Client: What is the starting design, and how does it sit on its target?

Consultant: It is a nanobody against an SCP-2 sterol transfer family protein from Jatrophihabitans endophyticus. Every structure and binding effect here comes from a model, with nothing measured in the lab.

Target: MATVEECEDALHRLATRLSDNGEAAPRQARVRRTLSCTVRDLGVVFTGLLDDGKLTGIARASDPQAQVRLELGSDDLLELVDGSLRIGPALATGRVKVGAGVRDLLLLRSLL

Starting nanobody: EVQLVESGGGLVQTGGSLRLSCTASGSISSIDAMGWYRQVPGTQYELVAGILFGVLIGYEDSVKGRFTISRDNAKNTLYLQMNSLKPEDTGMYYCAGAEKGKKPWSWGQGTQVTVSS

Numbering is sequential along each chain, not by an antibody scheme. The nanobody's CDR2 lies against a hydrophobic patch formed by the target's Ile87, Leu91, Val98, Leu105, Leu108 and Leu112. Asp32 in CDR1 makes a salt bridge to the target's Arg109, which also hydrogen-bonds to the CDR3 backbone. Framework residues reach the target's Pro26, Val102, Arg103 and Leu106.

Client: What does Leu56→Trp do in CDR2?

Consultant: It is predicted to be beneficial. Leucine touches the target's Leu91, Val98 and Leu105; tryptophan gives up Leu91 but adds Ala100 and Leu108. Its broad ring probably fills this hydrophobic surface better, although framework Tyr37 loses its contacts. This becomes the baseline.

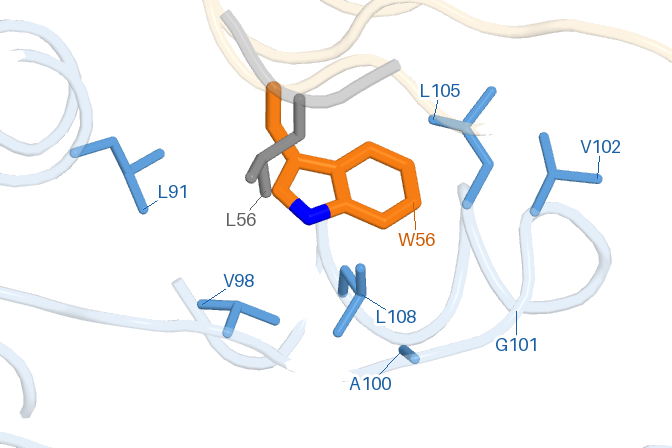
Leu56→Trp, old side chain gray and new orange, with target residues including Val98, Ala100, Leu105 and Leu108 in blue. Each close-up shows one of several predicted models, with close polar atoms joined by dashes; the discussion ignores those that don't recur across predictions.

Client: And Asp32→Tyr in CDR1?

Consultant: The nanobody is far less likely to bind, by the model, which finds no reliable placement for it. Aspartate pairs with the target's Arg109, and losing that charge is a plausible cause.

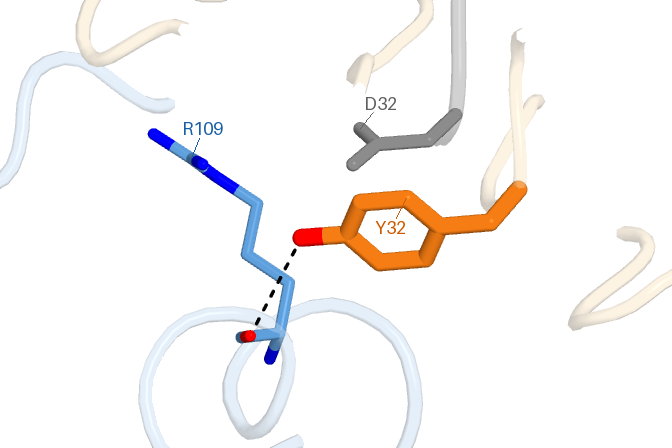
Asp32→Tyr beside the target's Arg109.

Client: What about Phe53→Ile and Trp56→Phe in CDR2, with Lys102→Asp in CDR3?

Consultant: Together they are computed to be strongly unfavorable, and the binding position becomes uncertain. The step shrinks two aromatics on the hydrophobic patch and reverses a charge where the backbone bonds to the target's Arg109. It cannot tell us which matters most.

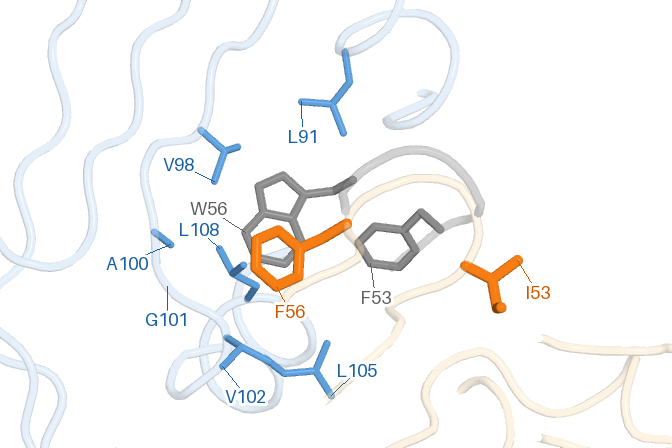
Trp56→Phe and Phe53→Ile, with the target's Leu91, Val98, Leu105 and Leu108.

Client: How do Leu52→Val and Val55→Gln fare in CDR2?

Consultant: The pair is predicted to be about neutral. Val52 keeps the target's Leu105 and trades Leu108 and Arg109 for Leu106, while polar Gln55 lets go of Leu91 and Ala92. The nanobody shifts, and its framework Gln44 picks up the target's Arg30 backbone and Val31, perhaps offsetting the losses. The baseline stays.

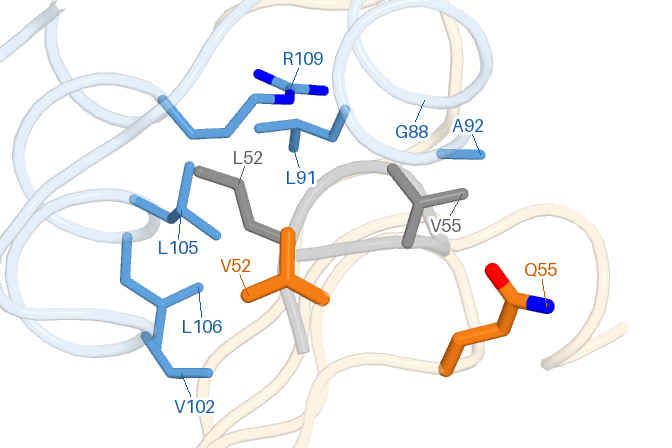
Leu52→Val and Val55→Gln near the target's Leu91, Ala92, Leu105 and Leu106.

Client: And Trp56→Phe alone?

Consultant: That is predicted to bind much more weakly. Phenylalanine retains the target's Leu105 and Leu108 but no longer reaches Val98 or Ala100. An aromatic ring alone seems insufficient without tryptophan's reach.

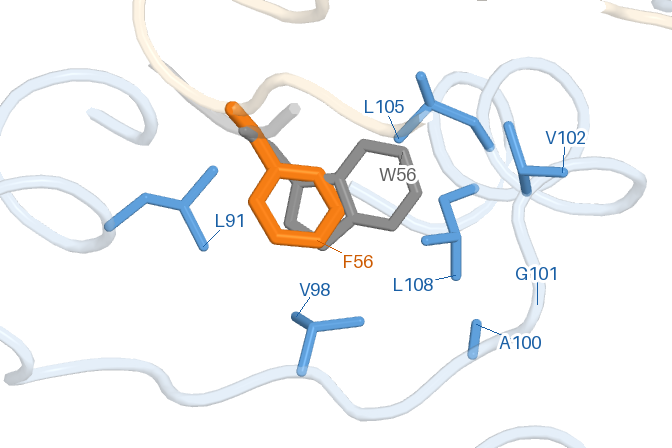
Trp56→Phe among the target's Val98, Ala100, Leu105 and Leu108.

Client: What comes of Ala98→Ile with Lys102→Tyr in CDR3?

Consultant: They are computed to be favorable, and both join the baseline. Alanine only grazes the target's Arg109, whereas isoleucine rests against it and Leu106. Tyr102 hardly meets Arg109, losing the backbone hydrogen bond Lys102 makes, and the nanobody's Ala33 gains contact with the target's Leu105. Added nonpolar contact may explain the gain, but neither mutation is isolated.

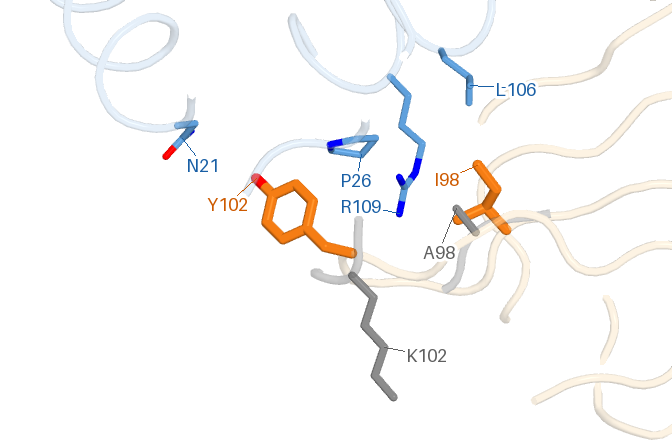
Ala98→Ile and Lys102→Tyr with the target's Pro26, Leu106 and Arg109.

Client: How about Leu52→Phe?

Consultant: By the model, it is much less likely to bind, and no dependable complex emerges. Leucine nestles among the target's Leu105, Leu108 and Arg109, where a rigid ring may be too bulky.

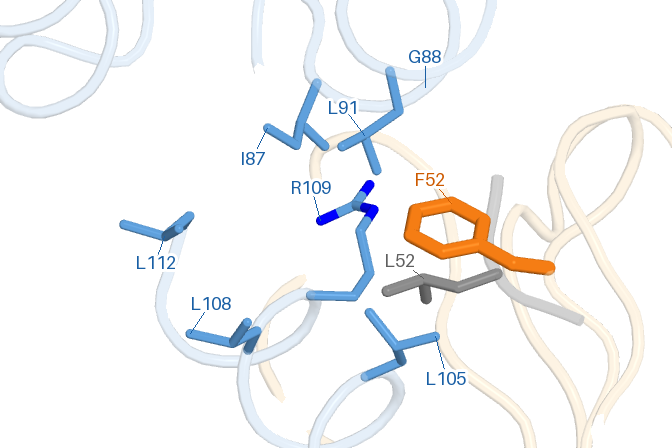
Leu52→Phe by the target's Leu105, Leu108 and Arg109.

Client: And Trp56→Met?

Consultant: The mutation is predicted to be strongly deleterious. In the current baseline, tryptophan also hydrogen-bonds to the backbone of the target's Val98. Methionine touches Leu91, Val98 and Leu105 but loses that bond, Ala100 and Leu108. A flexible chain apparently cannot replace a broad ring carrying a hydrogen-bond donor.

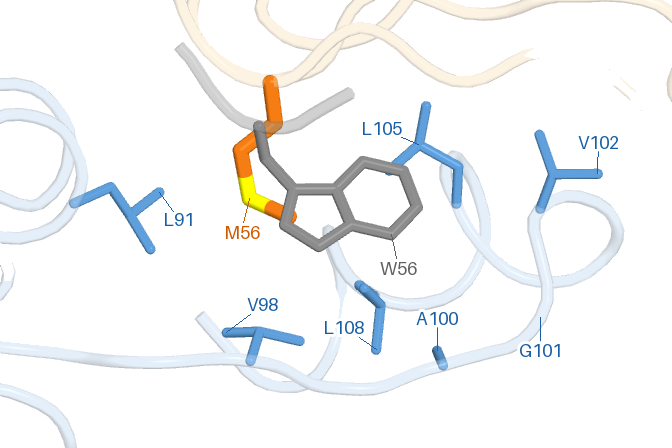
Trp56→Met with the target's Leu91, Val98, Ala100, Leu105 and Leu108.

Client: What does Val55→Ile do?

Consultant: It is computed to be highly unfavorable, leaving the nanobody without a clear docking position. Valine sits against the target's helical Leu91 and Ala92. A longer branched side chain might crowd them, but the contacts don't establish that, and glutamine is tolerated here when paired with Val52.

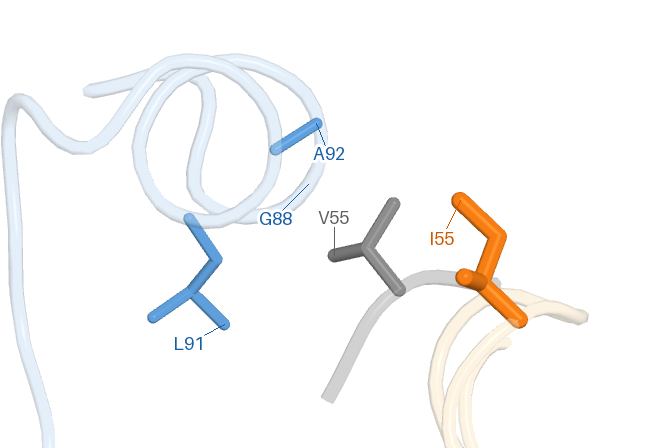
Val55→Ile next to the target's Gly88, Leu91 and Ala92.

Client: What about Trp56→Leu with Gly58→Ala, both in CDR2?

Consultant: This version is predicted to bind far more weakly, with no trustworthy placement. It removes tryptophan's hydrogen bond and broad contact, and adds a methyl near the target's Val102. Earlier steps make tryptophan's loss the likelier cause, though this one cannot separate them.

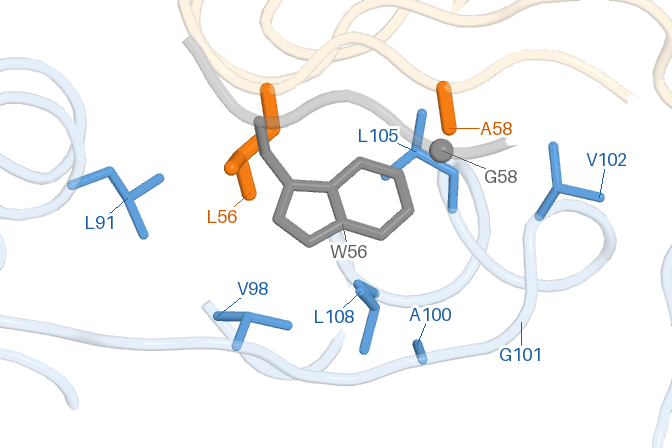
Trp56→Leu and Gly58→Ala with the target's Val98, Val102, Leu105 and Leu108.

Client: And Gly50→Ser in CDR2 with Lys100→Thr in CDR3?

Consultant: The model makes binding far less likely and cannot settle on a pose. Gly50 only brushes the target's Val102 and Leu105, and Lys100 its Arg109. Such faint contacts don't explain the result.

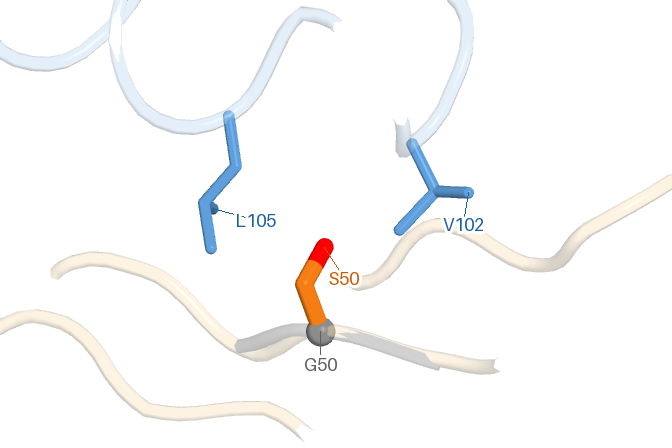
Gly50→Ser, overlaid on the baseline pose, near the target's Val102 and Leu105.

Client: How does Ala33→Arg in CDR1 fare with Phe53→Tyr and Tyr59→Met in CDR2?

Consultant: The combination is predicted to be severely deleterious, and its placement is unreliable. In the baseline, Ala33 touches the target's Leu105, Phe53 meets Ile87 and Leu112, and Tyr59 skims Val102. A long positive side chain near Leu105 and Arg109 could be a poor fit, but no single mutation can be blamed.

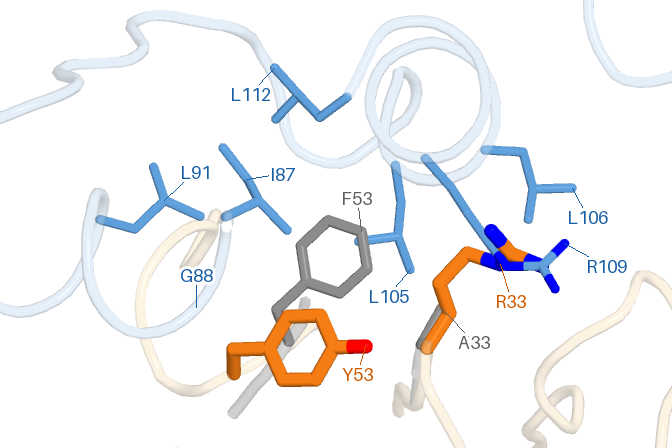
Phe53→Tyr and Ala33→Arg, overlaid on the baseline pose, with the target's Ile87, Leu105, Arg109 and Leu112.

Client: And Ala33→Asp by itself?

Consultant: It is computed to be very unfavorable. Aspartate gains a salt bridge to the target's Arg109 but leaves Leu105, and the nanobody's Glu99 loses its backbone bond to Arg109. The new charge pair apparently doesn't repay what it disturbs.

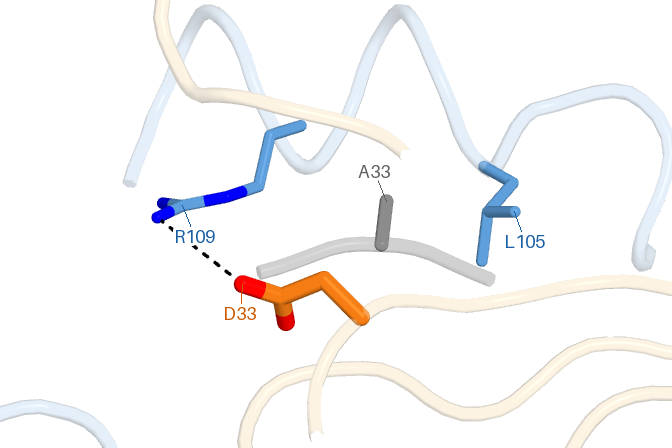
Ala33→Asp with the target's Leu105 and Arg109.

Client: What about Gly58→Ala alone?

Consultant: The design is predicted to bind more tightly, and Ala58 is carried forward. Glycine scarcely reaches the target's Val102, while alanine's methyl sits against it, probably filling a small gap. That also points to Trp56→Leu as the trouble in the earlier pair.

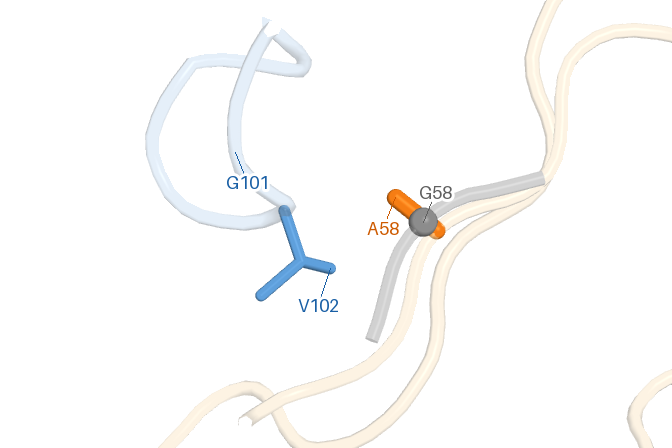
Gly58→Ala beside the target's Gly101 and Val102.

Client: And Ala33→Ile?

Consultant: Binding becomes much less likely, by the model. Isoleucine meets the target's Leu106 and Arg109 instead of Leu105, the nanobody shifts, and framework Leu47 also loses Leu105. Since charged and nonpolar replacements both fare badly, size is probably the limit here.

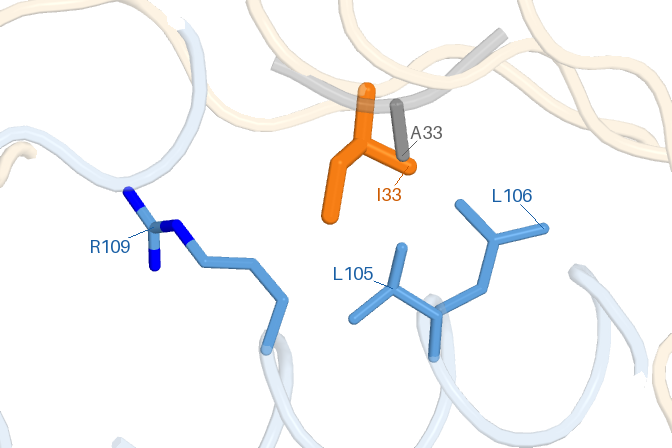
Ala33→Ile with the target's Leu105, Leu106 and Arg109.

Client: What does Leu52→Tyr do?

Consultant: It is predicted to be strongly deleterious, with no credible bound arrangement. As with phenylalanine, the space leucine occupies by the target's Leu105, Leu108 and Arg109 seems unsuited to a ring.

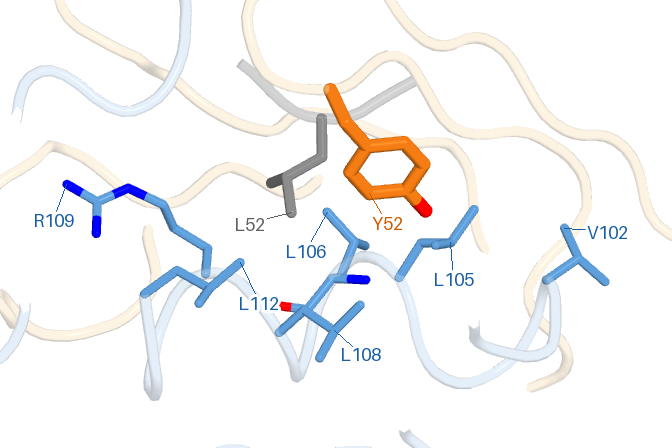
Leu52→Tyr near the target's Leu105, Leu108 and Arg109.

Client: How about Ile51→Phe in CDR2?

Consultant: That is predicted to bind much more weakly. Either residue only grazes the target's Leu105. The nanobody's Glu60 gains a salt bridge to the target's Arg103, but Trp56 loses its bond to the Val98 backbone. The larger side chain may act indirectly by reshaping CDR2.

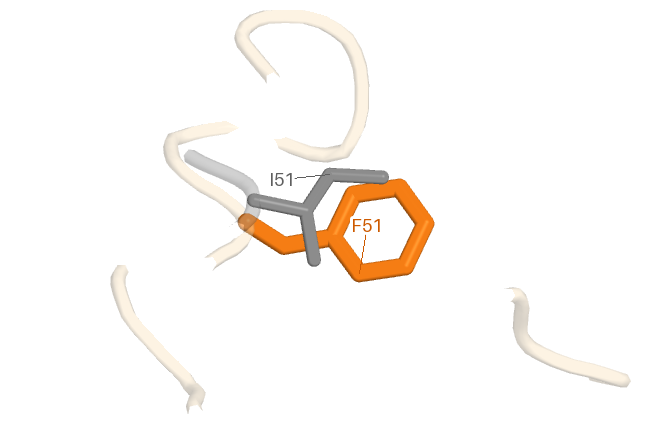
Ile51→Phe, with no target residue near enough to draw.

Client: And Phe53→Tyr with Lys103→Asn and Trp105→Met in CDR3?

Consultant: Together they are computed to be favorable, and all three are kept. Tyr53 preserves contact with the target's Ile87 and Leu112, and Met105 with Leu106. Lys103 has no lasting contact, whereas Asn103 hydrogen-bonds to the target's Arg109. That bond may contribute, though the credit cannot be divided.

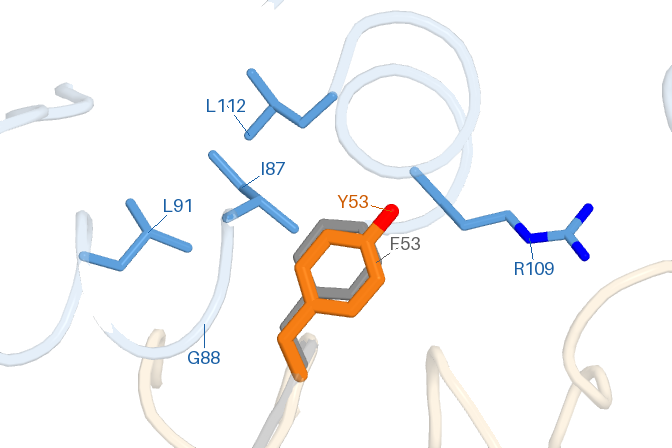
Phe53→Tyr with the target's Ile87, Leu91, Arg109 and Leu112.

Client: Which design is best overall?

Consultant: The one from that step, which is predicted to bind far more tightly than the start and has a confidently modelled interface. It carries Phe53→Tyr, Leu56→Trp, Gly58→Ala, Ala98→Ile, Lys102→Tyr, Lys103→Asn and Trp105→Met.

Final nanobody: EVQLVESGGGLVQTGGSLRLSCTASGSISSIDAMGWYRQVPGTQYELVAGILYGVWIAYEDSVKGRFTISRDNAKNTLYLQMNSLKPEDTGMYYCAGIEKGYNPMSWGQGTQVTVSS

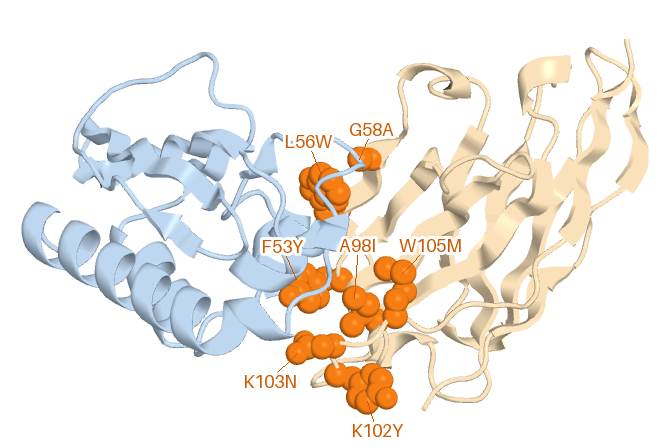
The final complex, target pale blue and nanobody pale orange, with side chains that differ from the start as orange spheres.

Client: So what does this target want from a binder?

Consultant: The predictions favor a closely fitted hydrophobic face, with polar partners around the target's Arg109. The clearest preference is the nanobody's Trp56, spanning the target's Val98, Ala100, Leu105 and Leu108 and bonding to the Val98 backbone. Small alanines suit nanobody positions 33 and 58, against the target's Leu105 and Val102. The best design also has leucine at 52, valine at 55, an aromatic at 53, and nonpolar Ile98 and Met105 against the target's Leu106. It holds Arg109 through Asp32, Asn103 and the backbones of Glu99 and Tyr102.

The predictions argue against replacing the nanobody's Asp32 with tyrosine, shrinking Trp56, putting rings at 51 or 52, using isoleucine at 55, or adding bulk or charge at 33. An extra salt bridge is not favored when it comes at the cost of the existing fit.